# Mutating a minibinder against an ArnR1-like winged helix-turn-helix protein

The target is an ArnR1-like winged helix-turn-helix domain-containing protein from Nitrososphaerota.

Target sequence: MKNRSEIEIMAAILNAAVSNWEYKTTIMINAGVSHSQLTRYLMTAVDRKLMEYSEITGLYRTAEPGLIFIKKHEEMCRIFPAISDLPEVSHTNNYVVNESLSE

Starting binder sequence: NLENLEVSLPVTLPVPAEPDDDVMANLTVILTVPVGLFESPELADKVKRKLRRVIERWAEENGVTISEEWIQDLLDFGVHVLVKGYEAWKAAQ

Folding the sequences together gives this model.
């Protein structure tokens, strides 16, 4: 079974919010993680100061220690190229619903 | 009447397809919104209430449970996607 390591998952989450303050769901989609993984890793990232959380906007952004984490992870991957895993989450179905706010 | 103009915009939400959240589905809500509502401070609240009802109905119909934390994340995200879609629509007019 192909599973990403904890370091790889954290790096993916941090990479999703490097340039901009991002919605939690945007990070989930871009990092290719489950919602339960996202919740656990974001809590750790904020607690360890790898990411900032804005209580005003509800958004996340990767902080300076998180940028260092990403860089060190990239350096390790150049020395020992990891066997890359595909994102663990896939989309299998599409549903469409029509709604009106005029009501 | 231009004052009653409405716009229909898609909001696609990642939802669980099975009890295990490793399998996901896309729930696209096509929202028809009075254009004037985008200037109202009530927009976010009205959108969130509507989206919550849609998500809960969809979850019931499909036999899935979505945690309250996940629902709240979807509501925040949905408002953002709707507003961004409106801004793109308006710029194209």
């Amino acid at each position: 079974m192909k599973n990403r390591s904890e370091i790889e998952i954290m790096a993916a989450i941090l990479n999703a919010a490097v340039s901009n303050w991002e919605y939690k769901t945007t990070i989930m989609i871009n990092a290719g993680v489950s919602h339960s993984q996202l919740t656990r890793y974001l809590m750790t990232a904020v607690d360890r100061k790898l990411m900032e959380y804005s209580e005003i906007t509800g958004l996340y952004r990767t902080a300076e220690p998180g940028l260092i984490f990403i860089k060190k992870h990239e350096e390790m991957c150049r020395i020992f190229p990891a066997i890359s895993d595909l994102p663990e989450v896939s989309h299998t179905n599409n549903y469409v619903v029509n709604e009106s706010l005029s009501e | 009447n231009l004052e009653n103009l409405e716009v229909s915009l898609p909001v696609t939400l990642p939802v669980p397809a099975e009890p295990d959240d490793d399998v996901m589905a896309n729930l696209t809500v096509i929202l028809t919104v009075p254009v004037g509502l985008f200037e109202s401070p009530e927009l976010a609240d009205k959108v969130k209430r509507k989206l919550r009802r849609v998500i809960e109905r969809w979850a019931e119909e499909n036999g899935v449970t979505i945690s309250e934390e996940w629902i709240q994340d979807l509501l925040d995200f949905g408002v953002h996607v709707l507003v961004k879609g409106y801004e793109a629509w308006k710029a194209a007019q």

All structures and binding effects here are model predictions, so experiments might show something different.

1. Mutating the binder from E to N at position 69 is predicted to destabilize the complex greatly. In the starting design, this glutamate on the third helix forms a salt bridge with target K24 and lies against target H35. Asparagine is shorter and neutral, so losing the charge pair is a likely cause, though the variant has no reliable bound structure to inspect.

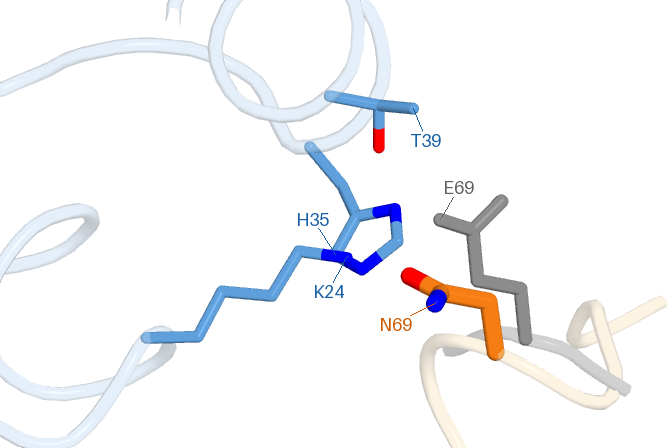
E to N at position 69, overlaid on the earlier pose, with the old side chain gray, the new one orange and target K24, H35 and T39 blue. Dashes in these pictures mark polar contacts in a single prediction; the description keeps to bonds found in a majority of the models.

2. With V to T at position 47, in the second helix, predicted affinity decreases. The valine only grazes target L101, and the variant cannot be placed with confidence. Threonine has a similar shape but trades a methyl for a hydroxyl, which suggests that this spot prefers a nonpolar group.

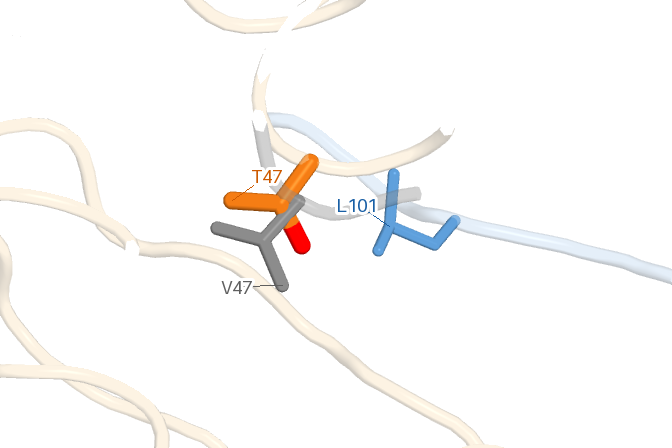
V to T at position 47, with target L101.

3. The variant with L to M at position 74 ranks lower than the starting design. This third-helix leucine makes only marginal contact with target T25, and the methionine's contacts are uncertain. The interface offers little explanation, although a more flexible side chain might support the binder's own fold less well.

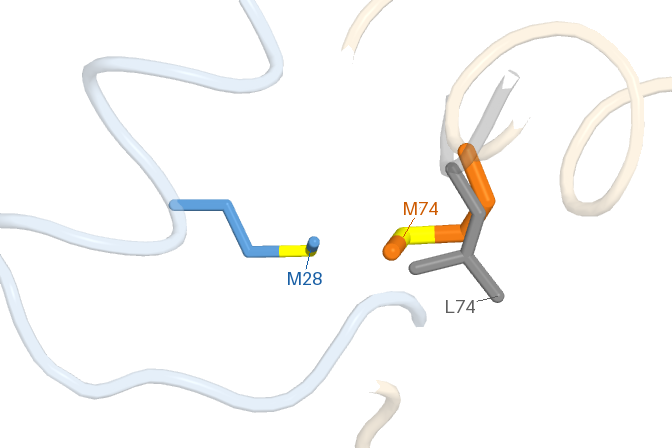
L to M at position 74, with target M28.

4. Changing A to V at position 25 sharply decreases predicted affinity. The alanine sits against target N93 and Y95, where the binder's second strand pairs with a target strand. No dependable pose emerges with valine, whose branched side chain may be too bulky for this space.

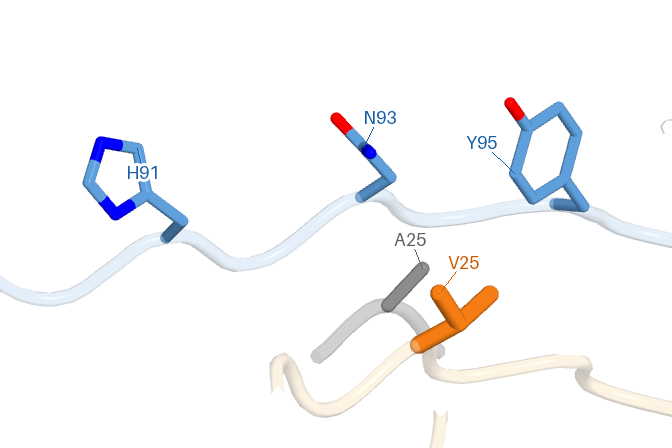
A to V at position 25, with target H91, N93 and Y95.

5. The mutation L to Q at position 27, in the second strand, is predicted to stabilize the complex. Leucine rests against target Y95, whereas glutamine only brushes target Y95, V96 and V97. Elsewhere, binder D21, V23 and T28 gain contacts with target S34, T92 and V96, respectively, while binder E6 loses its hydrogen bond to target S102. The benefit may therefore come from how the strand and the loop before it settle. This variant becomes the best design so far.

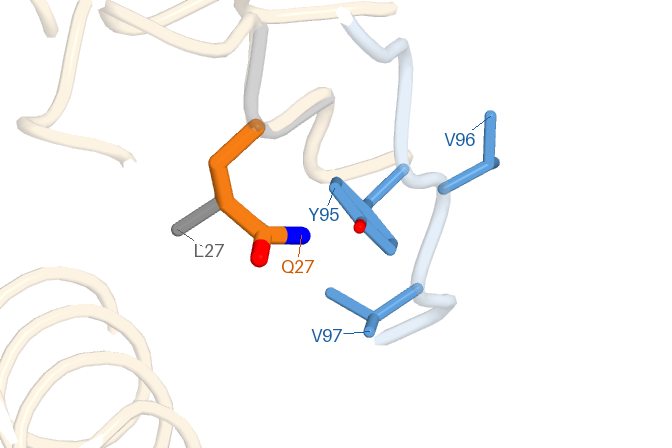
L to Q at position 27, with target Y95, V96 and V97.

6. With Q to V at position 27, the binder is predicted to bind more weakly. Valine restores packing against target Y95, but binder P14 loses its contacts with target T25, M28 and I29. Both leucine and valine rank below glutamine, so hydrophobic contact here seems to matter less than the fit of the wider interface. Glutamine stays.

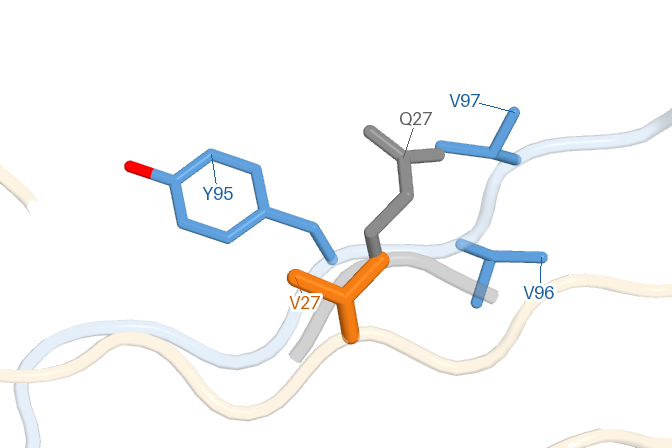
Q to V at position 27, with target Y95, V96 and V97.

7. Mutating L to K at position 74 is predicted to destabilize the complex severely. Leucine scarcely reaches target T25, and the lysine variant has no trustworthy pose. Since methionine also ranks lower, leucine's shape may help seat the third helix, with a charge being harder still to accommodate.

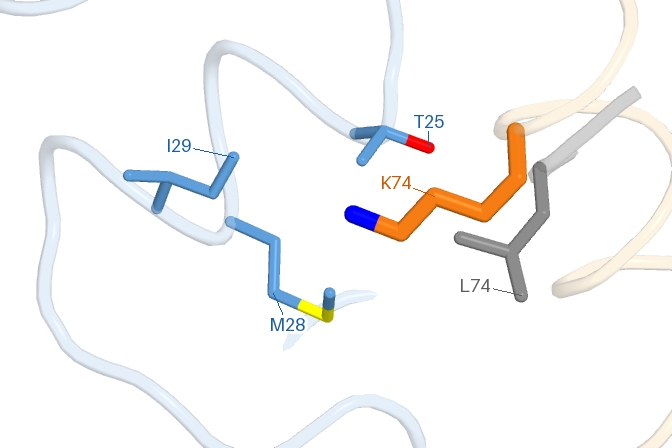
L to K at position 74, overlaid on the earlier pose, with target T25, M28 and I29.

8. The variant with I to S at position 30 ranks far lower. This second-strand isoleucine lies against target V96 and N98, while its backbone hydrogen-bonds to target V97 and E99. The variant's binding mode is unresolved. Serine could in principle keep the backbone bonds, but it offers little nonpolar surface and favors strands less, which probably undermines the pairing.

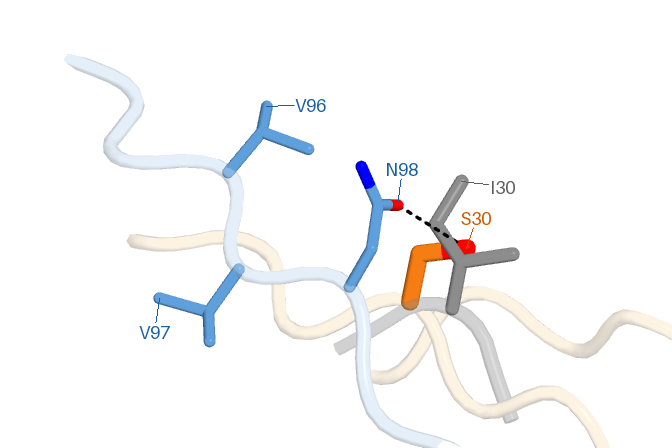
I to S at position 30, with target V96, V97 and N98.

9. After K to L at position 46, in the second helix, predicted affinity decreases steeply. The lysine has only a glancing contact with target L101, and the leucine variant yields no reliable complex. The contacts do not explain a loss this large.

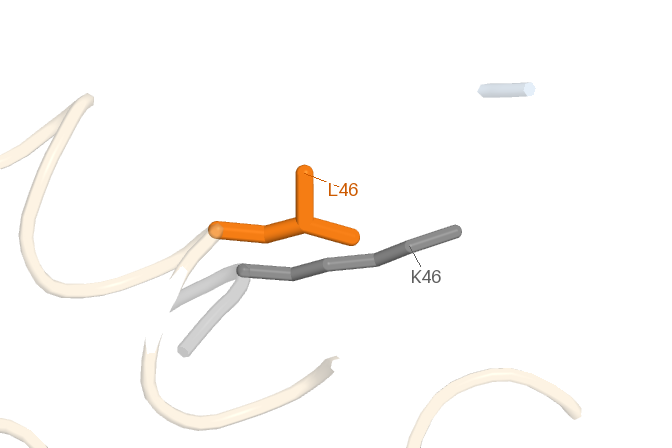
K to L at position 46, with no target residue close enough to be drawn.

10. With D to E at position 22, the binder is predicted to bind much more weakly. The aspartate, in the loop before the second strand, lightly touches target E88, V89 and S90. Glutamate keeps the charge, yet the variant's placement becomes uncertain. The loop may depend on aspartate's shorter side chain for its shape.

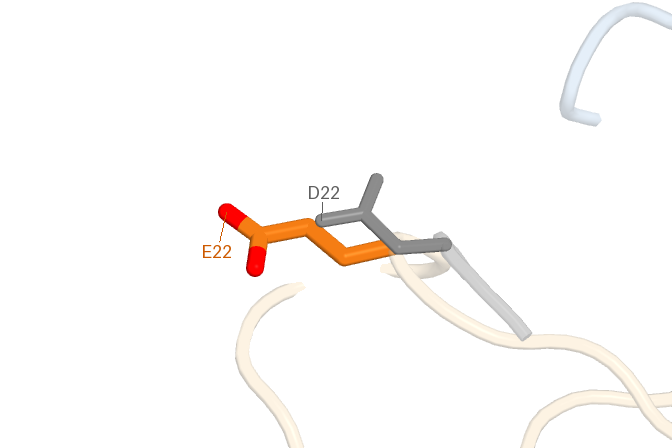
D to E at position 22, with no target residue near enough to be shown.

11. Changing D to L at position 73 is predicted to destabilize the complex greatly. From the third helix, aspartate forms a salt bridge with target K24 and hydrogen bonds with target H35 and, through backbone, T25. Leucine's side chain can form neither a charge pair nor a hydrogen bond, which plausibly explains why no convincing pose remains.

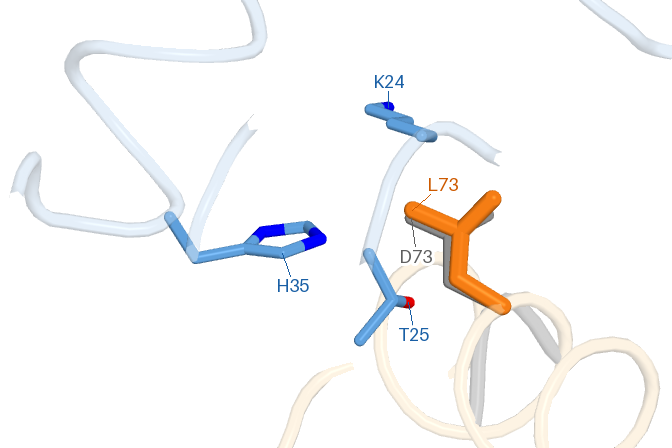
D to L at position 73, overlaid on the earlier pose, with target K24, T25 and H35.

12. With M to H at position 24, in the second strand, predicted affinity increases greatly. Both residues contact target M28, V89 and H91 and share backbone hydrogen bonds with target S90 and T92. The differences lie elsewhere: binder E6 regains its hydrogen bond to target S102, and binder Q27 gains one to the backbone of target Y95. A rigid ring may position the strand better than flexible methionine does. The mutation is carried forward alongside Q27.

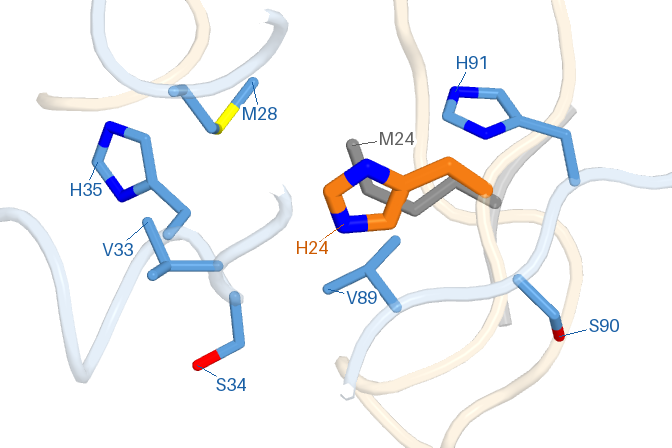
M to H at position 24, with target residues including M28, V89, S90 and H91.

13. The variant with H to Y at position 24 ranks about the same as the best design so far. Tyrosine keeps the backbone bonds and the contacts with target V89 and H91. It loses target M28, while binder D22 gains contact with target V89. Either ring appears to suit this position, and histidine is retained.

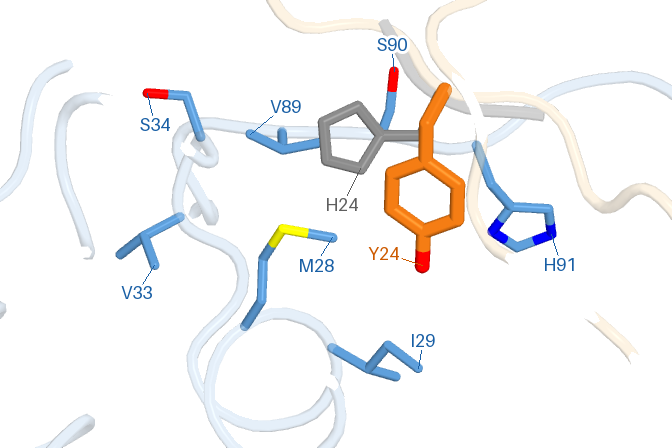
H to Y at position 24, with target residues including M28, V89, S90 and H91.

14. Mutating W to Y at position 70, in the third helix, leaves predicted affinity essentially unchanged. Both side chains lie against target M28 and H35, suggesting that the smaller aromatic ring covers this patch adequately. Binder K50 and F77 lose packing against target E99 and Y23, respectively, at no evident net cost. Tryptophan stays.

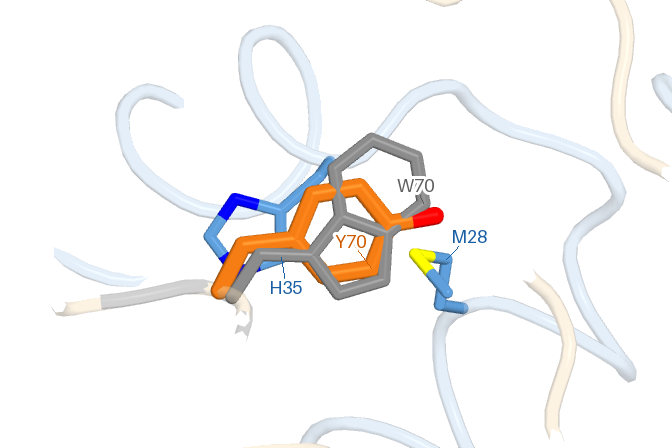
W to Y at position 70, with target M28 and H35.

15. With W to Y at position 58, in the second helix, the binder is predicted to bind more tightly. In the best design so far, tryptophan only skims target Y95, whereas tyrosine settles against it. This closer aromatic fit seems to outweigh the packing lost between binder N26 and target N94 and between binder F77 and target Y23. The mutation is kept.

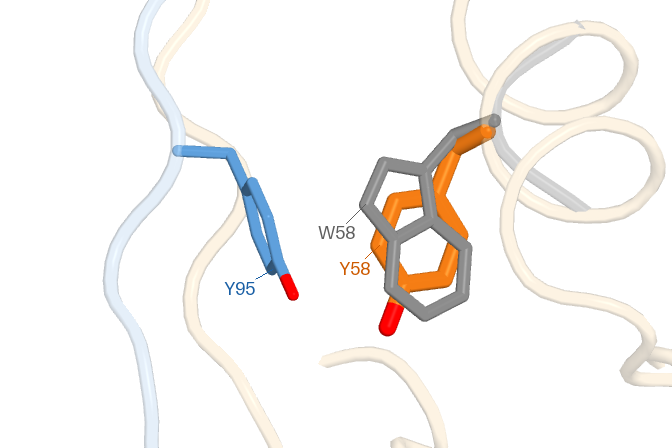
W to Y at position 58, with target Y95.

16. The variant with D to I at position 22 ranks far lower. By now the aspartate shares a backbone hydrogen bond with target S90, while the isoleucine variant cannot be positioned reliably. Together with the glutamate result, this suggests that the loop needs aspartate's particular geometry, which neither a longer acid nor a branched hydrophobic residue supplies.

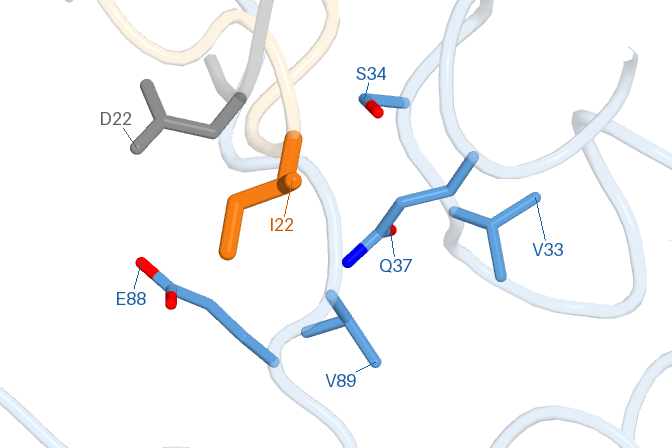
D to I at position 22, with target V33, S34, Q37, E88 and V89.

17. Changing L to F at position 31, in the second strand, is predicted to destabilize the complex strongly. Leucine hardly touches target E99, and the variant's contacts cannot be established. The larger ring may crowd the binder's own interior, but the interface gives no clear reason.

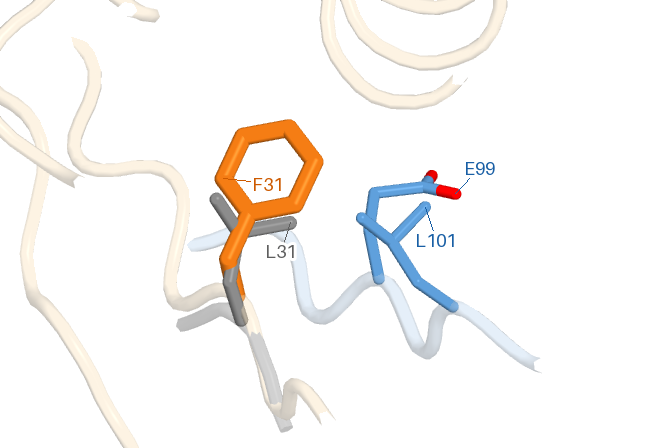
L to F at position 31, with target E99 and L101.

The best design overall is variant 15, which combines M to H at position 24, L to Q at position 27 and W to Y at position 58. It ranks far higher than the starting design, and its interface is predicted with confidence.

Final binder sequence: NLENLEVSLPVTLPVPAEPDDDVHANQTVILTVPVGLFESPELADKVKRKLRRVIERYAEENGVTISEEWIQDLLDFGVHVLVKGYEAWKAAQ

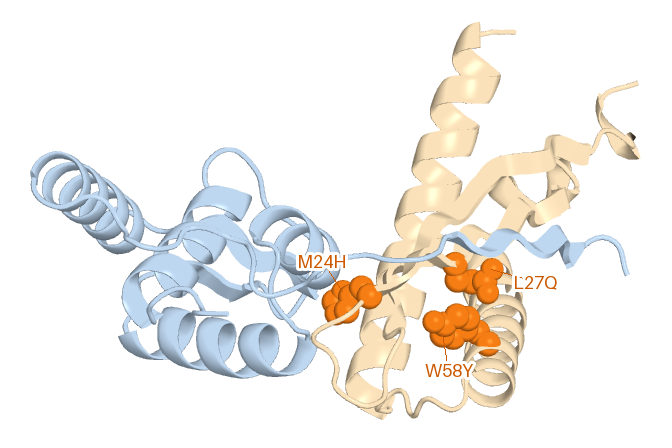
The whole final complex, with the target pale blue, the binder pale orange and the side chains that differ from the start shown as orange spheres.

The predictions favor a binder that pairs backbone to backbone with the target stretch from S90 to L101, using binder positions 22, 24, 26, 28, 30 and 32. Along this edge they prefer aspartate at 22, a histidine or tyrosine ring at 24, a small alanine at 25, glutamine at 27 and a branched, nonpolar isoleucine at 30. Beside it, tyrosine at binder position 58 suits target Y95 better than tryptophan does.

On the binder's third helix, the predictions favor acidic side chains at 69 and 73 facing target K24, and accept either tryptophan or tyrosine at 70. Binder K50 and R57 also form modelled salt bridges with target E99, though no variant tests them.

The changes to avoid, by these predictions, are removing the acids that face target K24, enlarging binder position 25, and making position 30 small and polar. They also favor leaving binder L31, K46, V47 and L74 alone: these residues make little contact with the target, yet every replacement tried ranks lower.